# Interface review of a minibinder for an HxlR family regulator

Target, an HxlR family transcriptional regulator from Gammaproteobacteria: MTQTAPLCLPPDVLSKGCPARHILEVLADKWTLLLMYALSDKAPCRTGELRRRVNGISEKMLSQTLRRMERFGLVERIAYPEVPPQVEYQLTELGASLSGPIRTLNRWVEDNVTAITGAQLQYQQRQQDGAN

Starting design, an 82-residue minibinder: MKKYRITFRLKAEKFNNDLVDEVYDILDLFPDDAEVEVEYIQLDDGGVVGVITAILSAEEAEDVVSDYYNLGDNSVLDFEEL

Modelled complex:
């Protein structure tokens, strides 16, 4: 048996060398967060439907992100030999355990859109007023 | 600018994860924002064809085709100027 790496005991997302840090960085990817949210809402889900629900994701970014999520044990692929053949994805038990945290994050964003956009406008105004 | 439709056809004896992985490997060759569609077609003999259709500029198409042939794959490839 291979030895486990003792790099972060206890796990610490602020430590550069800790596996927990790397995992957090993967989870913080925008497509990963959006796909996790979509799959927590409805699953199993066809890749075509995921592409429609996550507006702006390309077929390449979808497949790349789903394959990464599968590698991290967050989703599983289901290849249906139906007519027509279809690929679906659903959350694993591990992936599903993130549904609560992700919904909470998304709710916070939705509740604070006005505050954030207001701050952006104020920043822009200060940049313009900084002209001589 | 001239655009081209490029079509890859990947035949398999059945629909399975190996075919899906082959399709994903080809998708990796494309620009991140490329307009690409994927479809799977059931054949009468029980086989399946994965079809990848992309709309690319001439330069993008040349890069994708060159990278694809360097993989040594024997998939059927077709071009159409739009």
């Amino acid at each position: 048996m291979t030895q486990t790496a003792p790099l972060c005991l206890p796990p610490d997302v602020l430590s550069k060398g800790c596996p927990a840090r790397h995992i957090l960085e993967v989870l913080a990817d925008k497509w990963t967060l959006l796909l996790m949210y979509a799959l927590s809402d409805k699953a199993p889900c066809r890749t075509g439907e995921l592409r429609r629900r996550v507006n702006g994701i390309s077929e390449k970014m979808l497949s790349q992100t789903l394959r990464r999520m599968e590698r991290f044990g967050l989703v599983e692929r289901i290849a249906y030999p139906e007519v027509p053949p279809q690929v679906e994805y659903q959350l694993t038990e591990l992936g599903a355990s993130l549904s609560g945290p992700i919904r909470t994050l998304n709710r916070w964003v939705e509740d604070n859109v006005t505050a954030i956009t207001g701050a952006q406008l104020q920043y822009q105004q200060r940049q313009q007023d900084g002209a001589n | 600018m001239k655009k081209y439709r490029i079509t890859f056809r990947l035949k398999a004896e059945k629909f399975n994860n190996d075919l899906v992985d082959e399709v994903y490997d080809i998708l990796d060759l494309f620009p991140d924002d490329a307009e690409v569609e994927v479809e799977y077609i059931q054949l009468d003999d029980g086989g399946v064809v994965g079809v990848i259709t992309a709309i690319l500029s001439a330069e993008e198409a040349e890069d994708v085709v060159s990278d694809y042939y360097n993989l040594g794959d024997n998939s059927v490839l077709d071009f159409e100027e739009l």

The site spans a helical face and a pair of strands on the target. The helical face presents R51, E59, K60, S63 and R67, a largely basic surface. The strands carry R77, A79, V87 and Y89 and are joined by a proline-rich loop running from P81 to P85. The binder meets this site with helix 1, the loops on either side of it, and strands 2 and 3.

All structures and effects described here come from a structural model, so they are plausible predictions that no experiment has checked.

## Helix 1 and its flanking loops

The first variant combines D21A and Y24R. Binder D21 forms salt bridges with target R67 and R77, while Y24 packs against S63 and both arginines and hydrogen-bonds to Y89. Predicted affinity is much lower, and the model finds no reliable pose. Removing an acid and adding a base beside these arginines probably turns attraction into repulsion, although the two edits cannot be separated.

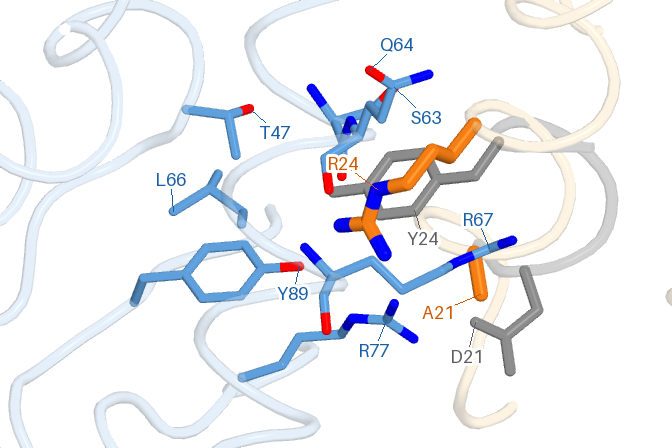
Y24R and D21A are overlaid on the earlier pose near target S63, R67, R77 and Y89, with old side chains in gray, new ones in orange and target residues in blue. Dashes in these pictures mark polar contacts in a single prediction; the text follows the consensus of the predictions, so the two can differ.

The next variant makes D32E and V48I. Binder D32 has a salt bridge to target K60, a backbone hydrogen bond to S58 and packing with M61; V48 rests on P85. The pair is predicted to weaken binding. I48 still reaches P85 and E32 keeps the S58 and M61 contacts, but the K60 salt bridge disappears, as does the one from binder E37 to target R51. Glutamate's extra length may put its charge out of position.

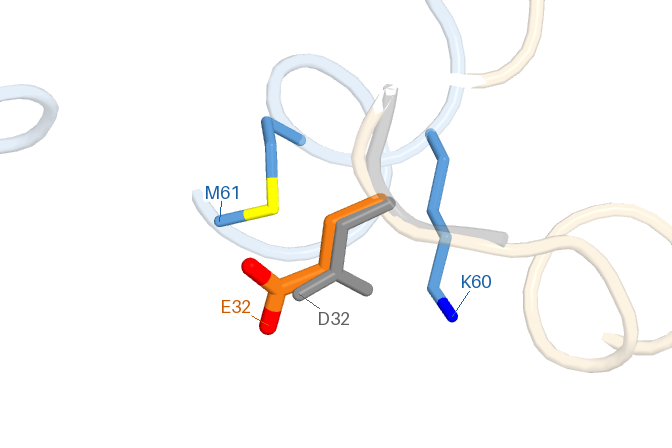
D32E is shown beside target K60 and M61.

F15H and L27Q change two hydrophobic binder residues. F15 lies across target A79, Y80, P81, P85, Q86 and V87, and L27 packs against E59. Predicted affinity falls sharply, leaving the placement of the binder uncertain. Both replacements are more polar, and probably less suited to burial.

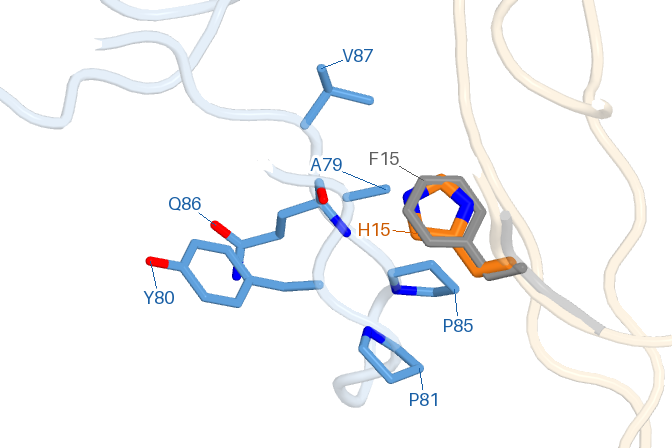
F15H is superimposed on the earlier pose among target A79, Y80, P81, P85, Q86 and V87.

F15L alters the same ring, this time with F30Q, at a binder residue whose backbone hydrogen-bonds to target K60. The variant is predicted to weaken binding greatly and has no dependable pose. Leucine is hydrophobic, but may lack the broad face needed to cover the target's loop. Glutamine could in principle keep a backbone bond, so any cost at position 30 may lie in the binder's own packing.

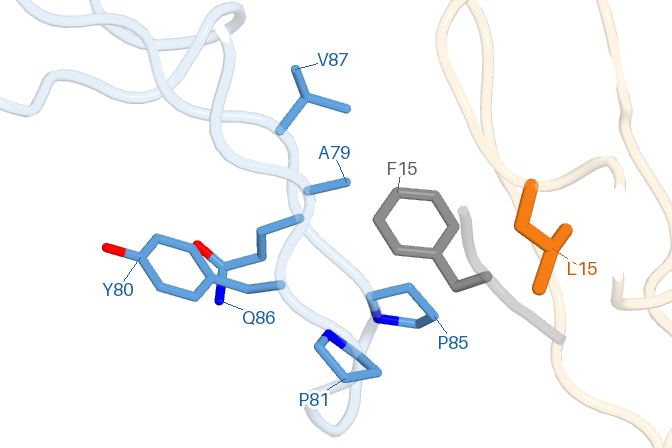
F15L is placed on the earlier pose against target A79 to P81 and P85 to V87.

## Strand 2 and the two ends of helix 1

F30V comes with Q42E. Binder F30 supplies the backbone bond to target K60, and Q42 sits against P85. Predicted affinity is far lower, with no convincing complex. The original contacts do not explain this well, but E42 would bring a negative charge near target E82, and valine might support the binder's loop less well than phenylalanine.

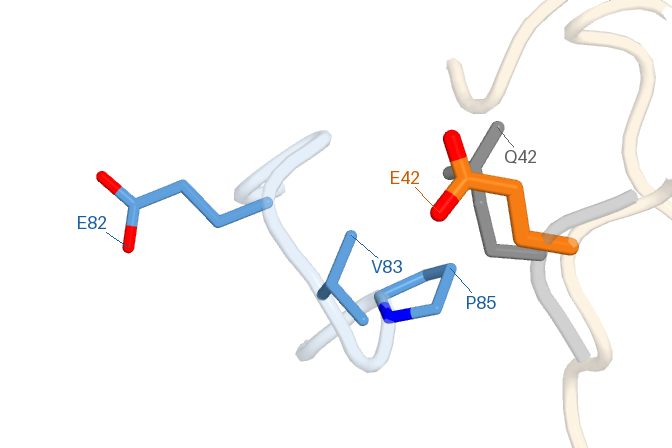
Q42E appears next to target E82, V83 and P85.

In the variant with N17Q and V38R, the original binder N17 only grazes target R77 and A79, while V38 packs on E59. These edits are predicted to weaken binding severely, and the model cannot settle on a pose. An arginine near E59 might look attractive, but it is probably too bulky for a space that valine fills, and target R51 is on the same part of the surface. A contribution from N17Q cannot be excluded.

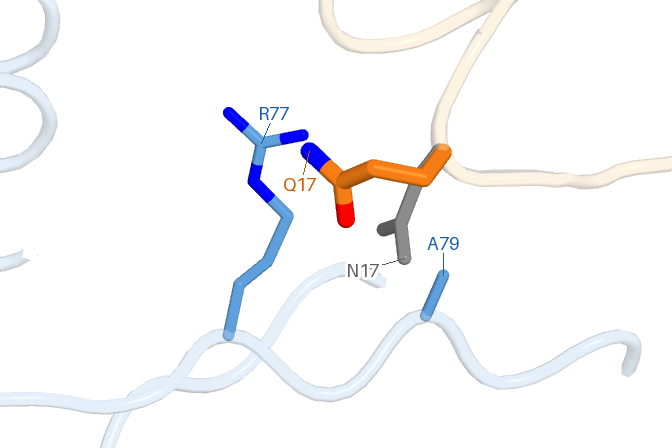
N17Q is overlaid on the earlier pose beside target R77 and A79.

D28N and F30P both affect binder residues that make backbone hydrogen bonds to target K60; D28 also forms a salt bridge with R67. The result is much lower predicted affinity and no trustworthy pose. Asparagine has roughly the shape of aspartate without its charge, and proline constrains the backbone where it meets K60. Either could account for the loss.

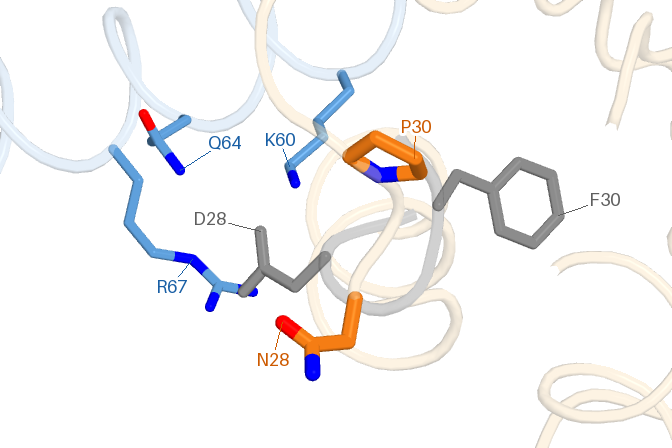
D28N and F30P are set on the earlier pose near target K60, Q64 and R67.

D25Y replaces another salt-bridge partner of target R67, and F30E again changes the binder residue bonded to K60. Binding is predicted to be far weaker, with the pose unresolved. The new acid at position 30 evidently does not make up for what is lost. Every variant that replaces F30 fares badly, which suggests a structural role, though each carries a second edit.

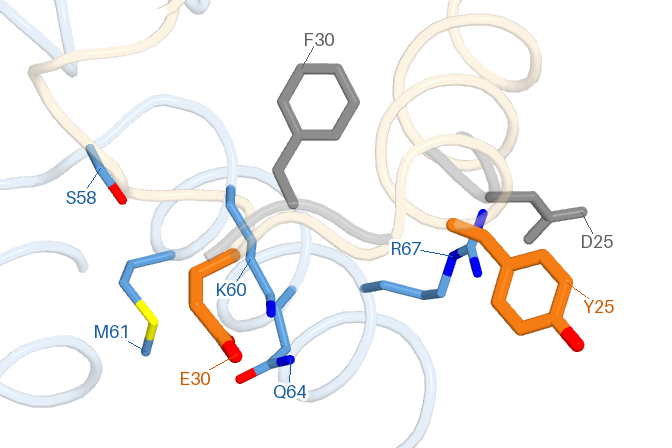
D25Y and F30E are superimposed on the earlier pose with target S58, K60, M61, Q64 and R67.

## The target's strands and proline-rich loop

V20I and V48F, still made on the starting design, enlarge two hydrophobic side chains. Binder V20 packs on target R77 and V87, and V48 on P85. Predicted affinity is higher, and this becomes the best design so far. I20 keeps the same partners, F48 reaches P81 as well as P85, and binder Y40 gains packing on V87. Fuller coverage of this nonpolar patch is the likely reason, since aromatic rings pack well on proline, but the credit belongs to the pair.

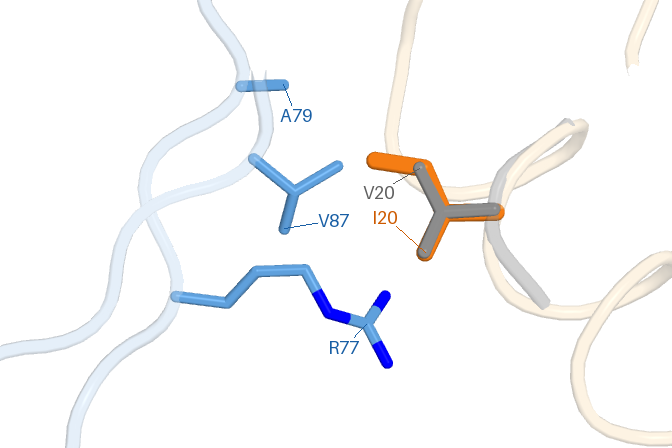
V20I is shown against target R77, A79 and V87.

On that background come Q42K and Y69R. Binder Q42 now only brushes target E82, V83 and P85, and Y69, in helix 2, has no consistent contact with the target. Together they are predicted to strengthen binding, and both are carried forward. K42 packs on V83 and P85, probably through its long aliphatic stem. Its charge may also suit nearby E82, though no salt bridge appears. R69 stays out of the interface, so any contribution from it would be indirect.

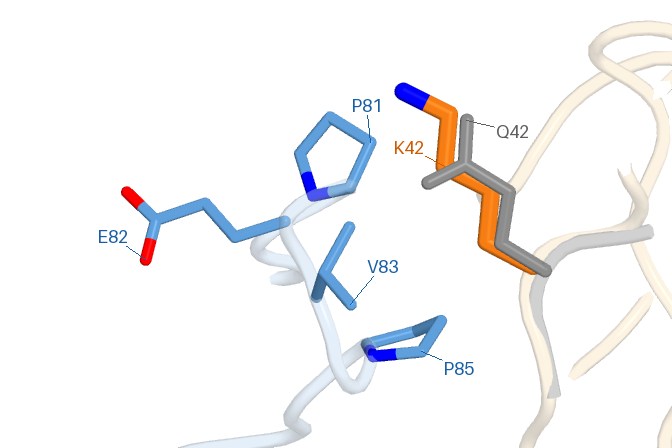
Q42K is drawn with target P81, E82, V83 and P85.

F15D and I41Y follow, changing the binder ring that spans target A79 to V87 and a residue that only skims P85. Predicted affinity drops steeply. Neither new side chain holds a steady contact, and packing is lost between binder Y24 and target R77, Y40 and V87, and K42 and P85. Binder N16 picks up P85 and a hydrogen bond to the Y80 backbone, without compensating. A small, charged residue apparently cannot replace the ring, whose loss may loosen its neighbours too.

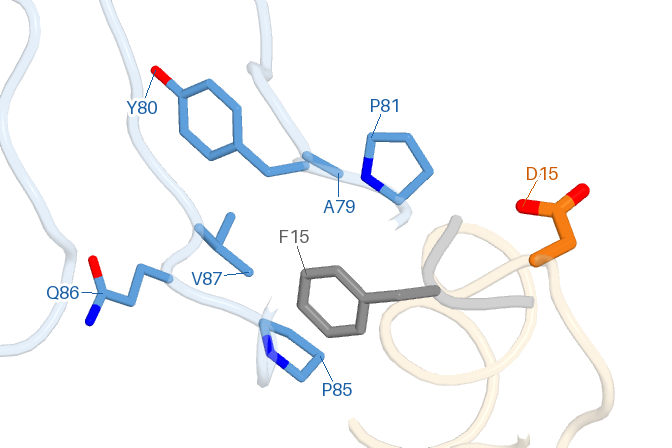
F15D is shown facing target A79, Y80, P81, P85, Q86 and V87.

## Near target R51, E59 and K60

The next edits are V36A and D73I. Binder V36 makes a backbone hydrogen bond to target R51 and packs on E59, whereas D73 has no lasting target contact. Predicted affinity is higher, making this the best design so far. A36 keeps the R51 bond but gives up the E59 packing, I73 remains away from the target, and the backbone bond from binder D21 to target R67 is lost. The contacts do not explain the gain, which may arise within the binder's fold.

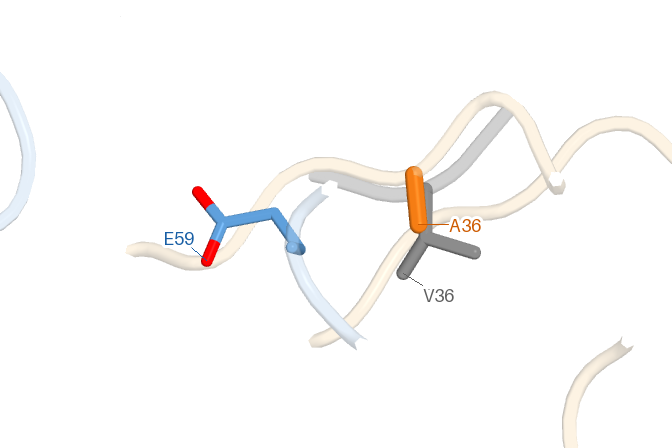
V36A is shown next to target E59.

D28G is paired with P31M. Binder D28 holds target R67 by a salt bridge and K60 through the backbone, while P31 has only a glancing contact with K60. This is predicted to weaken binding substantially. G28 just grazes K60 and Q64, and M31 adds no firm contact. Binder F30 loses its bond to K60, and Y24 its packing on R67 and R77. Glycine removes the charge and favors helices poorly, so the end of helix 1 may slacken, perhaps helped by the loss of the rigid proline.

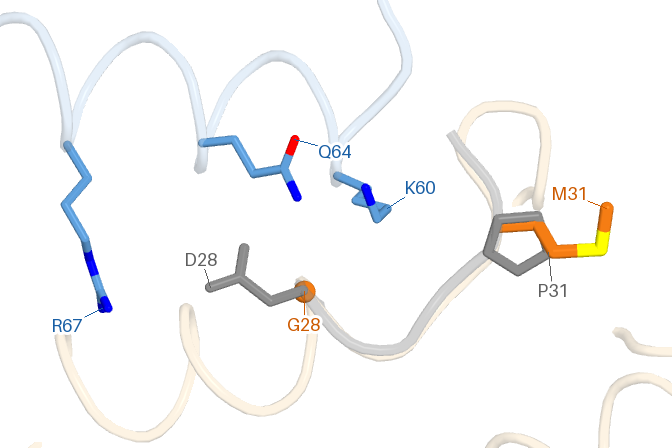
D28G and P31M appear alongside target K60, Q64 and R67.

## Aromatic and acidic contacts across the site

Y24H and Y40F change two binder tyrosines. Y24 lies against target S63, R67 and R77 and hydrogen-bonds to Y89; Y40 packs on P85 and V87. Predicted affinity is much lower, and no credible pose emerges. Y40F preserves the ring, so suspicion falls mainly on histidine, which is probably too short to reach Y89. Neither edit is tested alone.

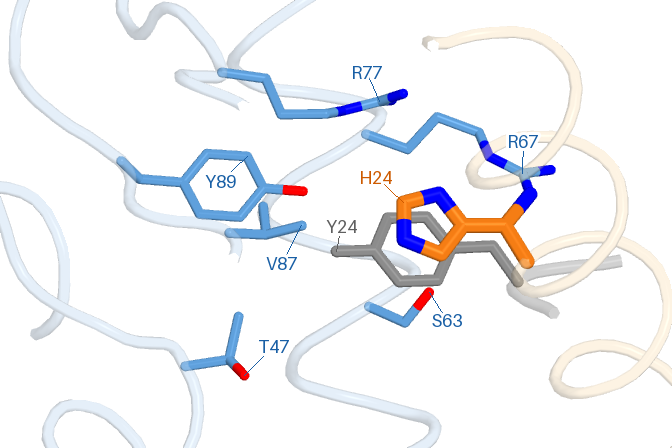
Y24H is drawn among target T47, S63, R67, R77, V87 and Y89.

F15L returns with D21E, altering the binder's ring on the proline-rich loop and its salt bridges to target R67 and R77. The model predicts far weaker binding and cannot place the binder with confidence. Both variants containing F15L behave this way, consistent with a need for the ring. Whether position 21 tolerates a longer acid remains open.

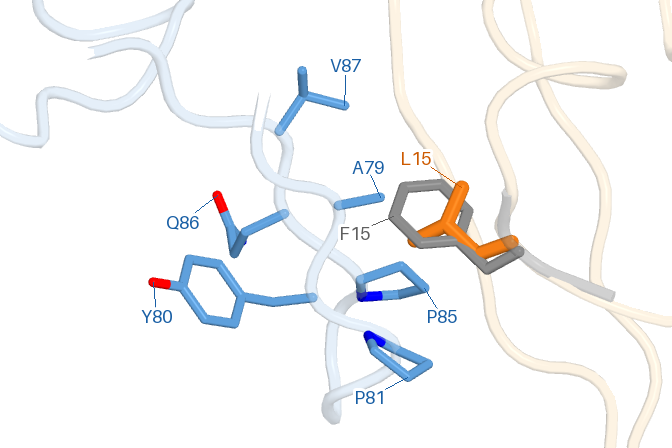
F15L is laid onto the earlier pose beside target A79, Y80, P81, P85, Q86 and V87.

D32L and F48Y change the binder aspartate that engages target S58, K60 and M61, and the ring resting on P81 and P85. Predicted affinity is lower, so neither edit is kept. Y48 retains the proline contacts, and the backbone bond from binder D21 to R67 returns. L32 keeps S58 and M61 but loses K60. Since D32E also loses that salt bridge in a variant with lower predicted affinity, it is the likeliest cause.

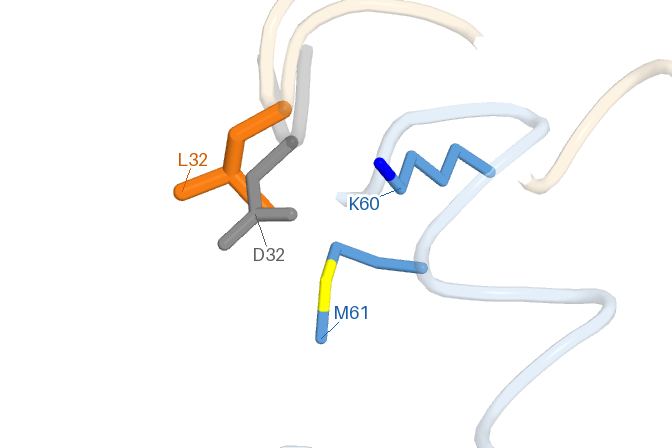
D32L is shown with target K60 and M61.

## The complete interface

The best design overall carries V20I, V36A, Q42K, V48F, Y69R and D73I. Its predicted affinity is much higher than that of the starting design, and its interface is modelled with confidence.

Final design: MKKYRITFRLKAEKFNNDLIDEVYDILDLFPDDAEAEVEYIKLDDGGFVGVITAILSAEEAEDVVSDYRNLGINSVLDFEEL

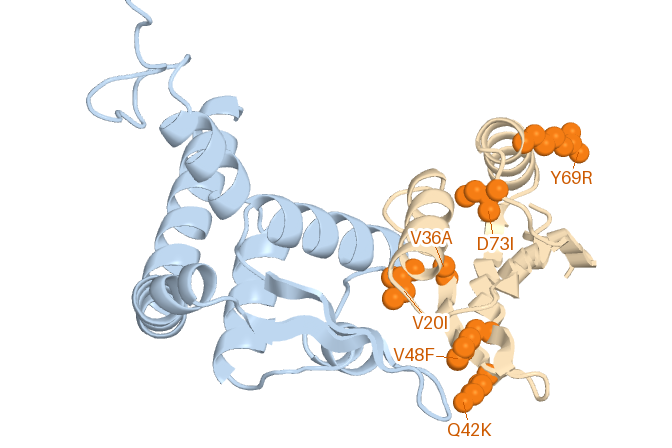
The final complex shows the target in pale blue and the binder in pale orange, with side chains that differ from the start as orange spheres.

Because every variant makes two edits, preferences at single positions are inferences. On the target's basic face, the predictions favor aspartates at binder positions 21, 25 and 28 around R67, with D21 also reaching R77, and a short acid at 32 for K60. They favor tyrosine at 24, packed against the arginines and bonded to Y89. L27 and V38 provide compact hydrophobic packing on E59, and F30 is best retained. Position 36 binds R51 through its backbone and can be small, while E37 supplies the salt bridge.

On the target's strands and proline-rich loop, the predictions favor broad nonpolar coverage: phenylalanine at binder positions 15 and 48, isoleucine at 20, tyrosine at 40 and the long side chain of lysine at 42. They disfavor shrinking or charging F15, removing acids or adding bases near the target's arginines, placing a bulky residue at 38 or an acid near E82, and putting glycine or proline where the binder's backbone meets K60.